A surface crowded with carboxylates poses a chemical problem for a binder, which must replace the hydrogen bonds to water that it displaces. The site studied here, on a bacterial deazaflavin-dependent oxidoreductase of the nitroreductase family, combined an acidic helix with neighbouring loops of mixed charge. All structures and changes in binding were computed, and none was measured experimentally.

The target sequence was: MSDWNAQVIAEFRANGGKVGGPFEGAPMIIVHAVGAKTGAVREVPLVYLPEDDGTMVIIASAGGAPKHPAWYHNLKANPRIEVEVGTERFAVTAEEIRDEERDLLWERIVAWRPGFGEYQEKTDRIIPLFRLT

The starting antibody Fv, numbered sequentially along each chain, was: VH: EVQLQESGPSLVKPSQTLSLTCSVTGDFHPRQYWSWIRKFPGNKLEYMGYISHSGKTNYHPSLKSRISITRDTSKNQHYLQLSSVTTEDTATYYCANKSLTYWGEGTLVTVSA VL: DIVLTQSPATLSVTPGDSVSLSCRASQSVDAYLHWYQQKSHESPRLLIKYAKTLESGIPSRFSGSGSGTDFTLSINSVETEDFGMYFCQQKYSKPTTFGGGTKLEIK

Modelled complex:
């Protein structure tokens, strides 16, 4: 875990799930990803897109890095996880969003926060999405 | 069910622009992404690019200077233009949705001097 | 571009044989590997998506396996309708690319 992630998590927990700076006004989530190999829990602070039915969408952009982040692989291996939203901690199941649904959500994500489009421009990999239910 | 059909000239001279139409019929949602794929002699497939429901395009980098994909939603058609063709552009051209679950029948275009 | 290498180029079999077709990627594509069938005078048809998920309407004698760089399409007890071309495709990276194909033909 980087010092920057640790600072974001500390701010998240101290301020009822809100984080300023580049995340100002963004809905934030802490994902407790379970290591595919080790079983060790890694805390990952992310922006999420809320859906009308209460589900949440998270984006494996990794700042436009050329490979999917480790937590992508961890969620594929261990899809039942805990998350923190606001001051609550609860269980969800992660499922990758695929095909036409992925593309439509991607368009919404980029319209909502154009920085995700900039991440996609930095990499040839197609940035995957997960639905948390 | 969705049906796609390619149409256009089967013979194009070098240096000209190859122009094809894909006509889409059947029951499909309005936010479709449409794509073009070609199959060269020798069975090599190339994904040429797509157009989103909002008109944003994505093209194979090797074609970016010569390719244009456009659409007319009132006619349920989308179009391929490939400029400055050479004999190496001889292929069977298919239209499809982006996920490649629906394909047209394909149309052979021969580029010959 | 990610290169997909299919082997063998041609596979000659008798109906009833079981076969395996290989697709190898030049770098990991995770599970973003799809298989298509193209019979003579037809358009390609999606068989397997995401390495191993059978597309609706595809007979259960088809199956897929693998992840990362090495993938296999298996046909248990080939039927006469199965002869044709088979292509793999990766959707991990732009541009999405196809393998060179394997021709399945009658012996």
């Amino acid at each position: 875990m980087s010092d920057w992630n640790a600072q974001v998590i500390a701010e998240f927990r101290a301020n009822g799930g809100k984080v300023g700076g580049p995340f100002e006004g963004a809905p934030m989530i802490i994902v407790h990803a379970v290591g595919a190999k080790t079983g060790a829990v890694r805390e990952v602070p992310l922006v999420y897109l809320p859906e009308d039915d209460g589900t949440m969408v998270i984006i494996a952009s990794a700042g436009g890095a050329p490979k999917h982040p480790a937590w992508y692989h961890n969620l594929k291996a261990n899809p039942r996880i805990e998350v923190e939203v606001g001051t609550e901690r609860f269980a969800v199941t992660a499922e990758e969003i695929r095909d036409e649904e992925r593309d439509l959500l991607w368009e919404r994500i980029v319209a909502w926060r154009p920085g995700f489009g900039e991440y996609q421009e930095k990499t040839d990999r197609i940035i995957p999405l997960f639905r948390l239910t | 069910e969705v049906q796609l059909q390619e149409s256009g000239p089967s013979l194009v001279k070098p240096s000209q622009t190859l122009s094809l139409t894909c006509s889409v019929t059947g029951d499909f949602h309005p936010r479709q992404y449409w794509s073009w794929i070609r199959k060269f002699p020798g069975n090599k497939l190339e994904y040429m690019g797509y157009i989103s429901h909002s008109g944003k395009t994505n093209y194979h980098p090797s074609l970016k200077s010569r390719i244009s994909i456009t659409r007319d939603t009132s006619k349920n058609q989308h179009y391929l233009q490939l400029s400055s063709v050479t004999t190496e552009d001889t292929a069977t051209y298919y239209c499809a949705n982006k996920s490649l679950t629906y394909w047209g029948e394909g149309t052979l275009v021969t580029v010959s001097a | 571009d990610i290169v997909l290498t299919q082997s063998p180029a041609t596979l000659s079999v008798t109906p009833g044989d079981s076969v395996s077709l290989s697709c190898r990627a030049s770098q990991s594509v995770d599970a973003y590997l799809h298989w298509y069938q193209q019979k003579s005078h037809e358009s390609p048809r999606l068989l397997i998506k995401y390495a191993k998920t059978l597309e609706s309407g595809i007979p259960s004698r088809f199956s897929g396996s693998g992840s990362g760089t090495d993938f296999t399409l298996s046909i248990n007890s080939v039927e006469t309708e199965d002869f044709g071309m088979y292509f793999c495709q990766q959707k991990y990276s732009k541009p999405t690319t196809f393998g060179g194909g394997t021709k399945l033909e009658i012996k």

Binder residues are labelled heavy or light; all others belong to the target. The heavy chain faced the helix bearing E100, D103, L104 and E107, while the light chain reached H68, Y72, E96, R98, D99 and the loop from D124 to I126. The starting sequence served as the initial working design.

The first candidate changed Y to I at heavy position 33 and Y to F at light position 50. Heavy Y33 had hydrogen-bonded to E107 and the D103 backbone, and light Y50 to D99. Predicted affinity came out far behind that of the working design. No reliable pose emerged; losing both hydroxyls may have contributed, although the changes could not be separated.

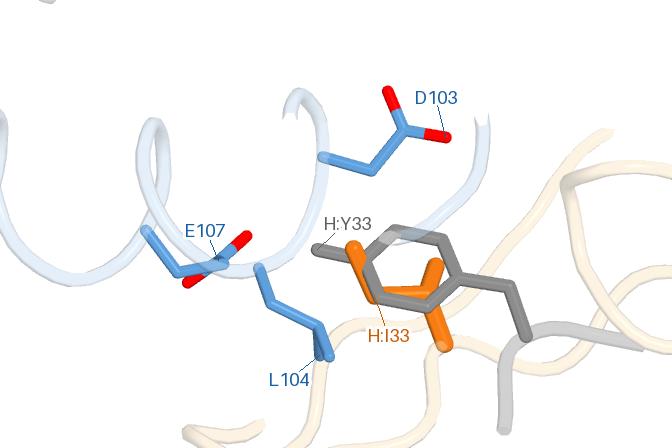
Y to I at heavy position 33 beside D103, L104 and E107, with the old side chain gray, the new one orange and target residues blue. Each close-up shows one of several predicted models, with close polar atoms joined by dashes; the text counts only contacts that most of the models share.

The second candidate changed S to T at heavy position 54, which grazed E107, and D to N at light position 30, at the margin of H68, Y72 and H73. The pair was predicted to be strongly unfavorable. The complex could not be modelled confidently, a result that such faint original contacts did not explain.

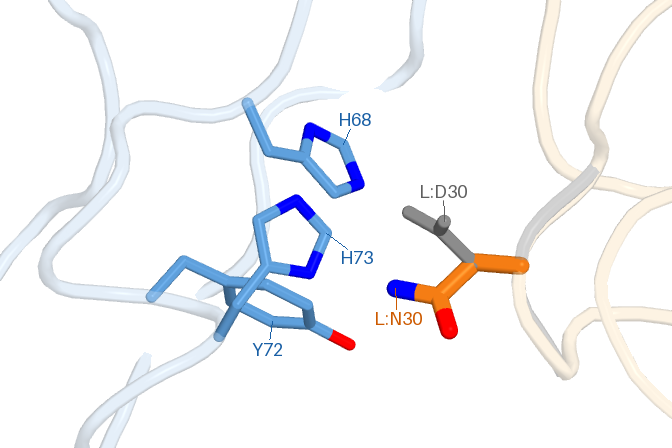
D to N at light position 30, overlaid on the earlier pose, with H68, Y72 and H73.

The third candidate changed S to E at heavy position 99, which just reached E100, and Y to S at light position 50, which lay against R98 and D99. With both included, the binder was expected to underperform the working design. Light S50 hydrogen-bonded to R98, and light Y32 exchanged its packing on Y72 for R98. Heavy E99 sat close to D99 and D103, suggesting charge repulsion.

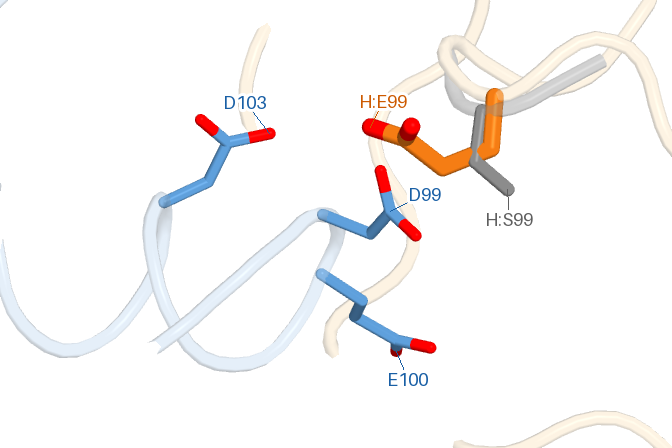
S to E at heavy position 99, with D99, E100 and D103.

The fourth candidate changed S to Y at heavy position 52, on the fringe of E107, and Y to W at light position 50, against R98 and D99. Modelled association seemed to deteriorate. Heavy Y52 rested on L104 and E107, light W50 met R98 and retained the hydrogen bond to D99, and light Y32 gained one to H68. These contacts offered no clear reason for the decline.

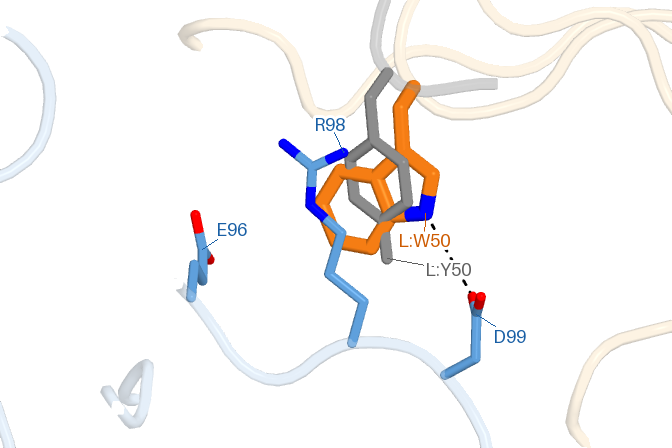
Y to W at light position 50, with E96, R98 and D99.

The fifth candidate changed K to L at heavy position 98, S to Q at heavy position 99 and K to R at light position 94. Heavy K98 had formed a salt bridge with D103, heavy S99 had brushed E100, and light K94 had contacted D124 and I126. Computed affinity fell far behind. Placement was uncertain; removing the salt bridge without a polar replacement was one possible cause.

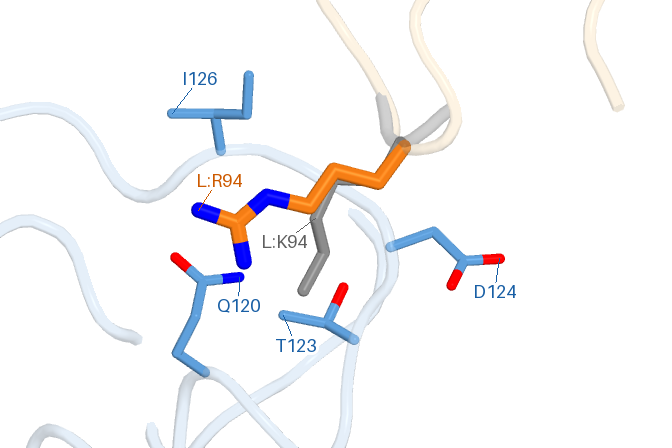
K to R at light position 94, with Q120, T123, D124 and I126.

The sixth candidate changed R to T at heavy position 31, which lay on L104, and Y to R at light position 50, beside R98 and D99. The predicted effect was markedly unfavorable. No dependable complex resulted, though the new arginine might have been repelled by R98 despite the adjacent aspartate.

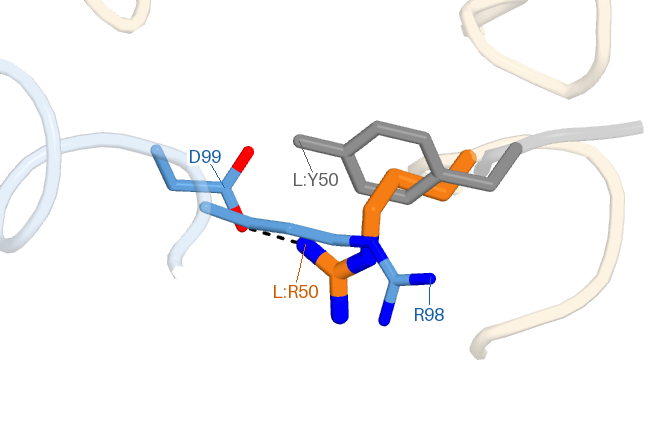
Y to R at light position 50, with R98 and D99.

The seventh candidate changed Y to P at heavy position 33, which engaged D103 and E107, and D to S at light position 30, near H68, Y72 and H73. This binder was expected to fall well short of the working design. Its pose was unresolved, perhaps because proline constrained the backbone and offered little reach toward the helix.

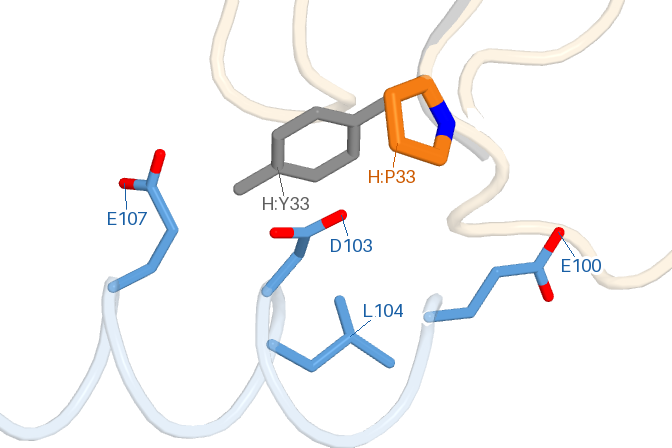
Y to P at heavy position 33, overlaid on the earlier pose, with E100, D103, L104 and E107.

The eighth candidate changed K to M at light position 91, which skimmed I126, and S to W at light position 93, which rested on D124. Predicted association seemed to deteriorate sharply. No trustworthy arrangement was found; the indole may have crowded the target loop, and a positive charge had also been removed.

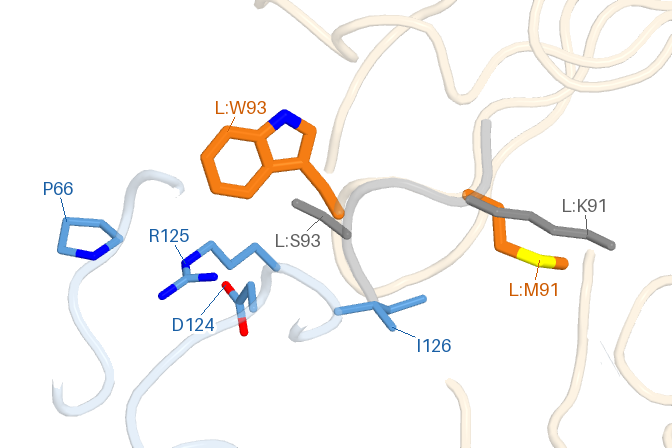
S to W at light position 93 and K to M at light position 91, with P66, D124, R125 and I126.

The ninth candidate changed Y to D at heavy position 33 and Y to S at light position 50, replacing the rings that met D103 and E107, and R98 and D99, respectively. Modelled affinity trailed by a wide margin. The pose was uncertain, plausibly because another carboxylate had been introduced opposite the acidic helix.

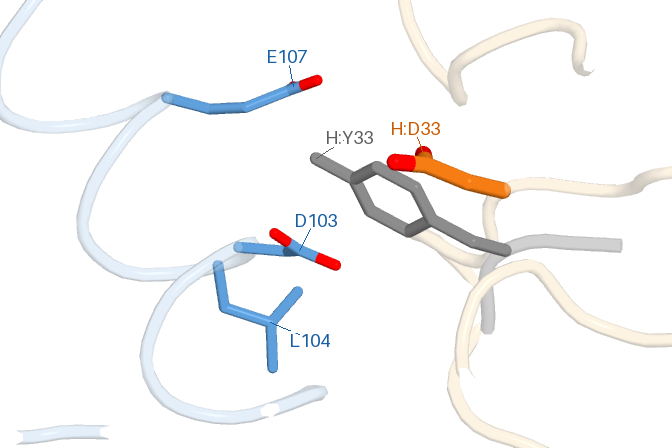
Y to D at heavy position 33, with D103, L104 and E107.

The tenth candidate changed R to K at heavy position 31, Y to L at heavy position 33 and Y to W at light position 50. The old residues had touched L104, D103 and E107, and R98 and D99, respectively. The combination was predicted to be favorable and became the working design. Heavy K31 stayed on L104, heavy L33 lay against D103, and light W50 covered R98. Both tyrosines' hydrogen bonds disappeared, while heavy S99 gained one to E100 and light Y32 one to H68. Better packing may have compensated, but no single change could be credited, particularly as light W50 had also appeared in the fourth candidate.

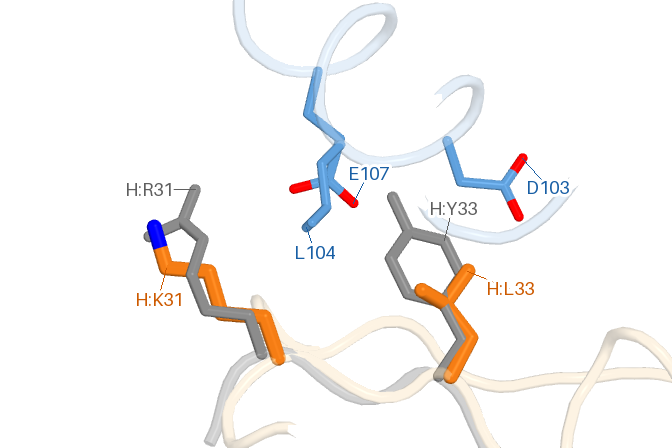
Y to L at heavy position 33 and R to K at heavy position 31, with D103, L104 and E107.

The eleventh candidate changed K to P at heavy position 31, on L104, and K to Y at heavy position 98, the salt-bridge partner of D103. With both included, the binder was expected to outbind the working design, and it was carried forward. Heavy P31 retained L104, while heavy Y98 lay along D99 and E100, with a backbone hydrogen bond to the latter. Heavy Q32 lost its bond to E100, but heavy L33 now reached that residue, and heavy Y50 packed against and hydrogen-bonded to D103. Close fit and neutral donors apparently made up for the lost salt bridge.

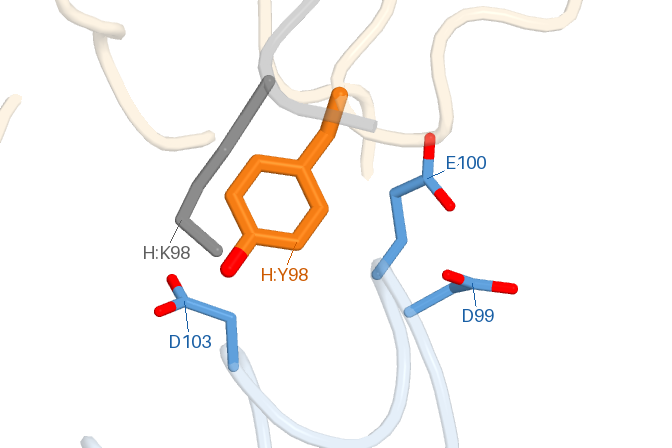
K to Y at heavy position 98, with D99, E100 and D103.

The twelfth candidate changed P to H at heavy position 31, W to Y at light position 50 and Y to K at light position 92. Heavy P31 had touched L104 and light W50 R98; light Y92 had lain against H68 and R125, hydrogen-bonding to the H68 and I126 backbones. Predicted association seemed to weaken greatly. No credible pose remained, possibly because lysine replaced a ring with a positive charge beside R125.

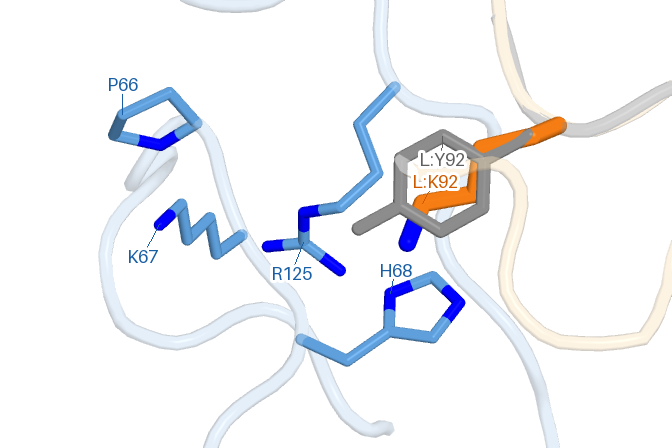
Y to K at light position 92, overlaid on the earlier pose, with P66, K67, H68 and R125.

The thirteenth candidate changed L to Y at heavy position 33, Y to L at heavy position 50 and Y to F at light position 32. Heavy L33 had touched E100 and D103; heavy Y50 had hydrogen-bonded to D103, and light Y32 to H68, Y72 and E96. Computed affinity came out far behind. The complex was poorly defined, perhaps reflecting the loss of those bonding hydroxyls.

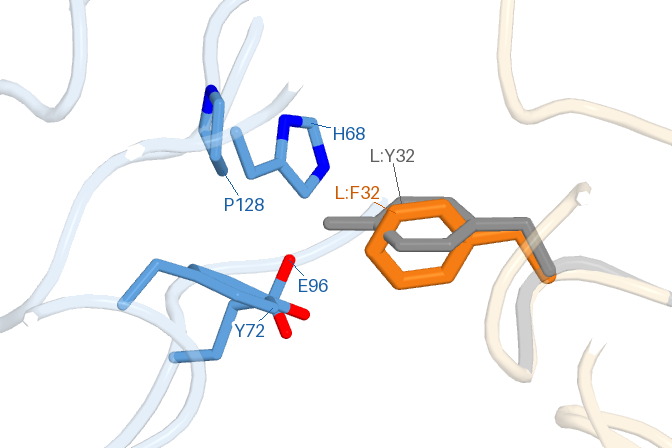
Y to F at light position 32, overlaid on the earlier pose, with H68, Y72, E96 and P128.

The fourteenth candidate changed L to I at heavy position 33, Y to H at heavy position 98 and Y to L at light position 92. The heavy residues had covered D99, E100 and D103, and light Y92 had covered H68 and R125. The set was predicted to be highly unfavorable. No firm pose was obtained; shrinking both aromatic side chains may have loosened the fit.

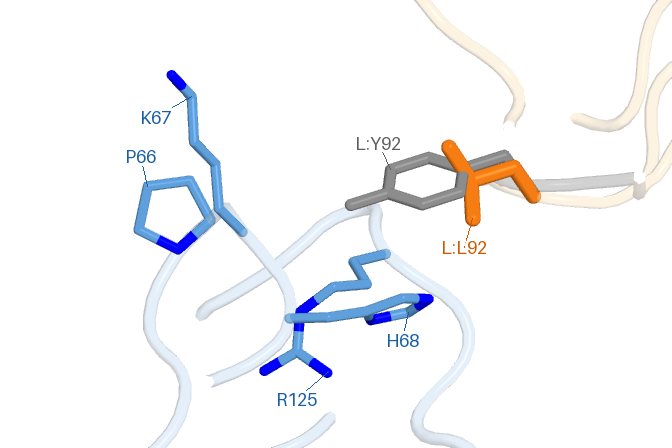
Y to L at light position 92, with P66, K67, H68 and R125.

The fifteenth candidate changed S to Y at heavy position 54 and S to W at heavy position 99. These serines now hydrogen-bonded to E107 and E100, respectively. The binder was expected to underperform the working design severely. It could not be placed with confidence, suggesting that large rings fitted poorly where small donors approached the helix.

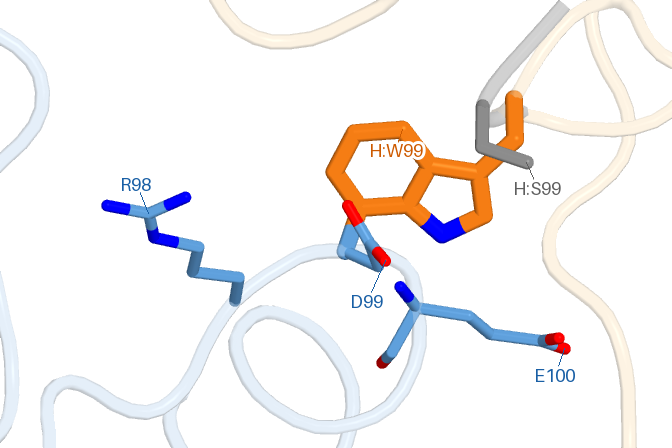
S to W at heavy position 99, with R98, D99 and E100.

The best design overall was the eleventh candidate, carrying heavy P31, L33 and Y98 and light W50. Its interface was modelled confidently, and its predicted binding far exceeded that of the start.

Its sequence was: VH: EVQLQESGPSLVKPSQTLSLTCSVTGDFHPPQLWSWIRKFPGNKLEYMGYISHSGKTNYHPSLKSRISITRDTSKNQHYLQLSSVTTEDTATYYCANYSLTYWGEGTLVTVSA VL: DIVLTQSPATLSVTPGDSVSLSCRASQSVDAYLHWYQQKSHESPRLLIKWAKTLESGIPSRFSGSGSGTDFTLSINSVETEDFGMYFCQQKYSKPTTFGGGTKLEIK

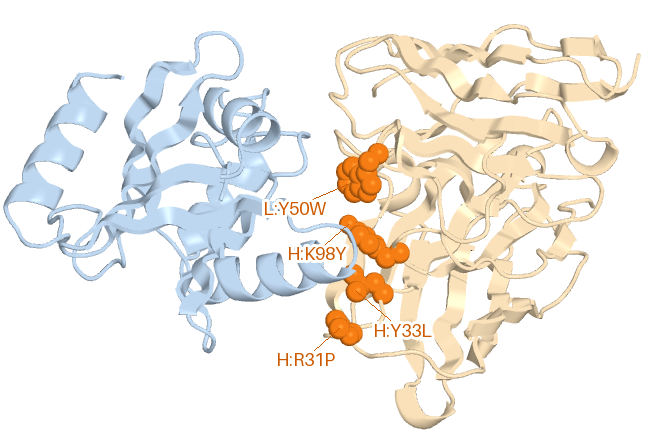
The whole final complex, with the target pale blue, the binder pale orange and side chains differing from the start as orange spheres.

The predictions favored meeting the acidic helix with close packing and neutral donors: proline at heavy 31 on L104, leucine at heavy 33 on E100 and D103, tyrosines at heavy 50 and 98 against D103 and the D99–E100 pair, and serines at heavy 52, 54 and 99 bonding to E107 and E100. In the light chain, they favored tyrosine at 32 for H68, Y72 and E96, tryptophan at 50 over R98, and tyrosine at 92 against H68 and R125. Light S93 rested on D124, while light K94 and Y92 paired backbone to backbone with D124 and I126.

The predictions disfavored added carboxylates facing the helix, new positive charges beside R98 or R125, bulky replacements for the interface serines, and loss of light Y32 or Y92. Because every candidate combined changes, these preferences remained inferences about combinations.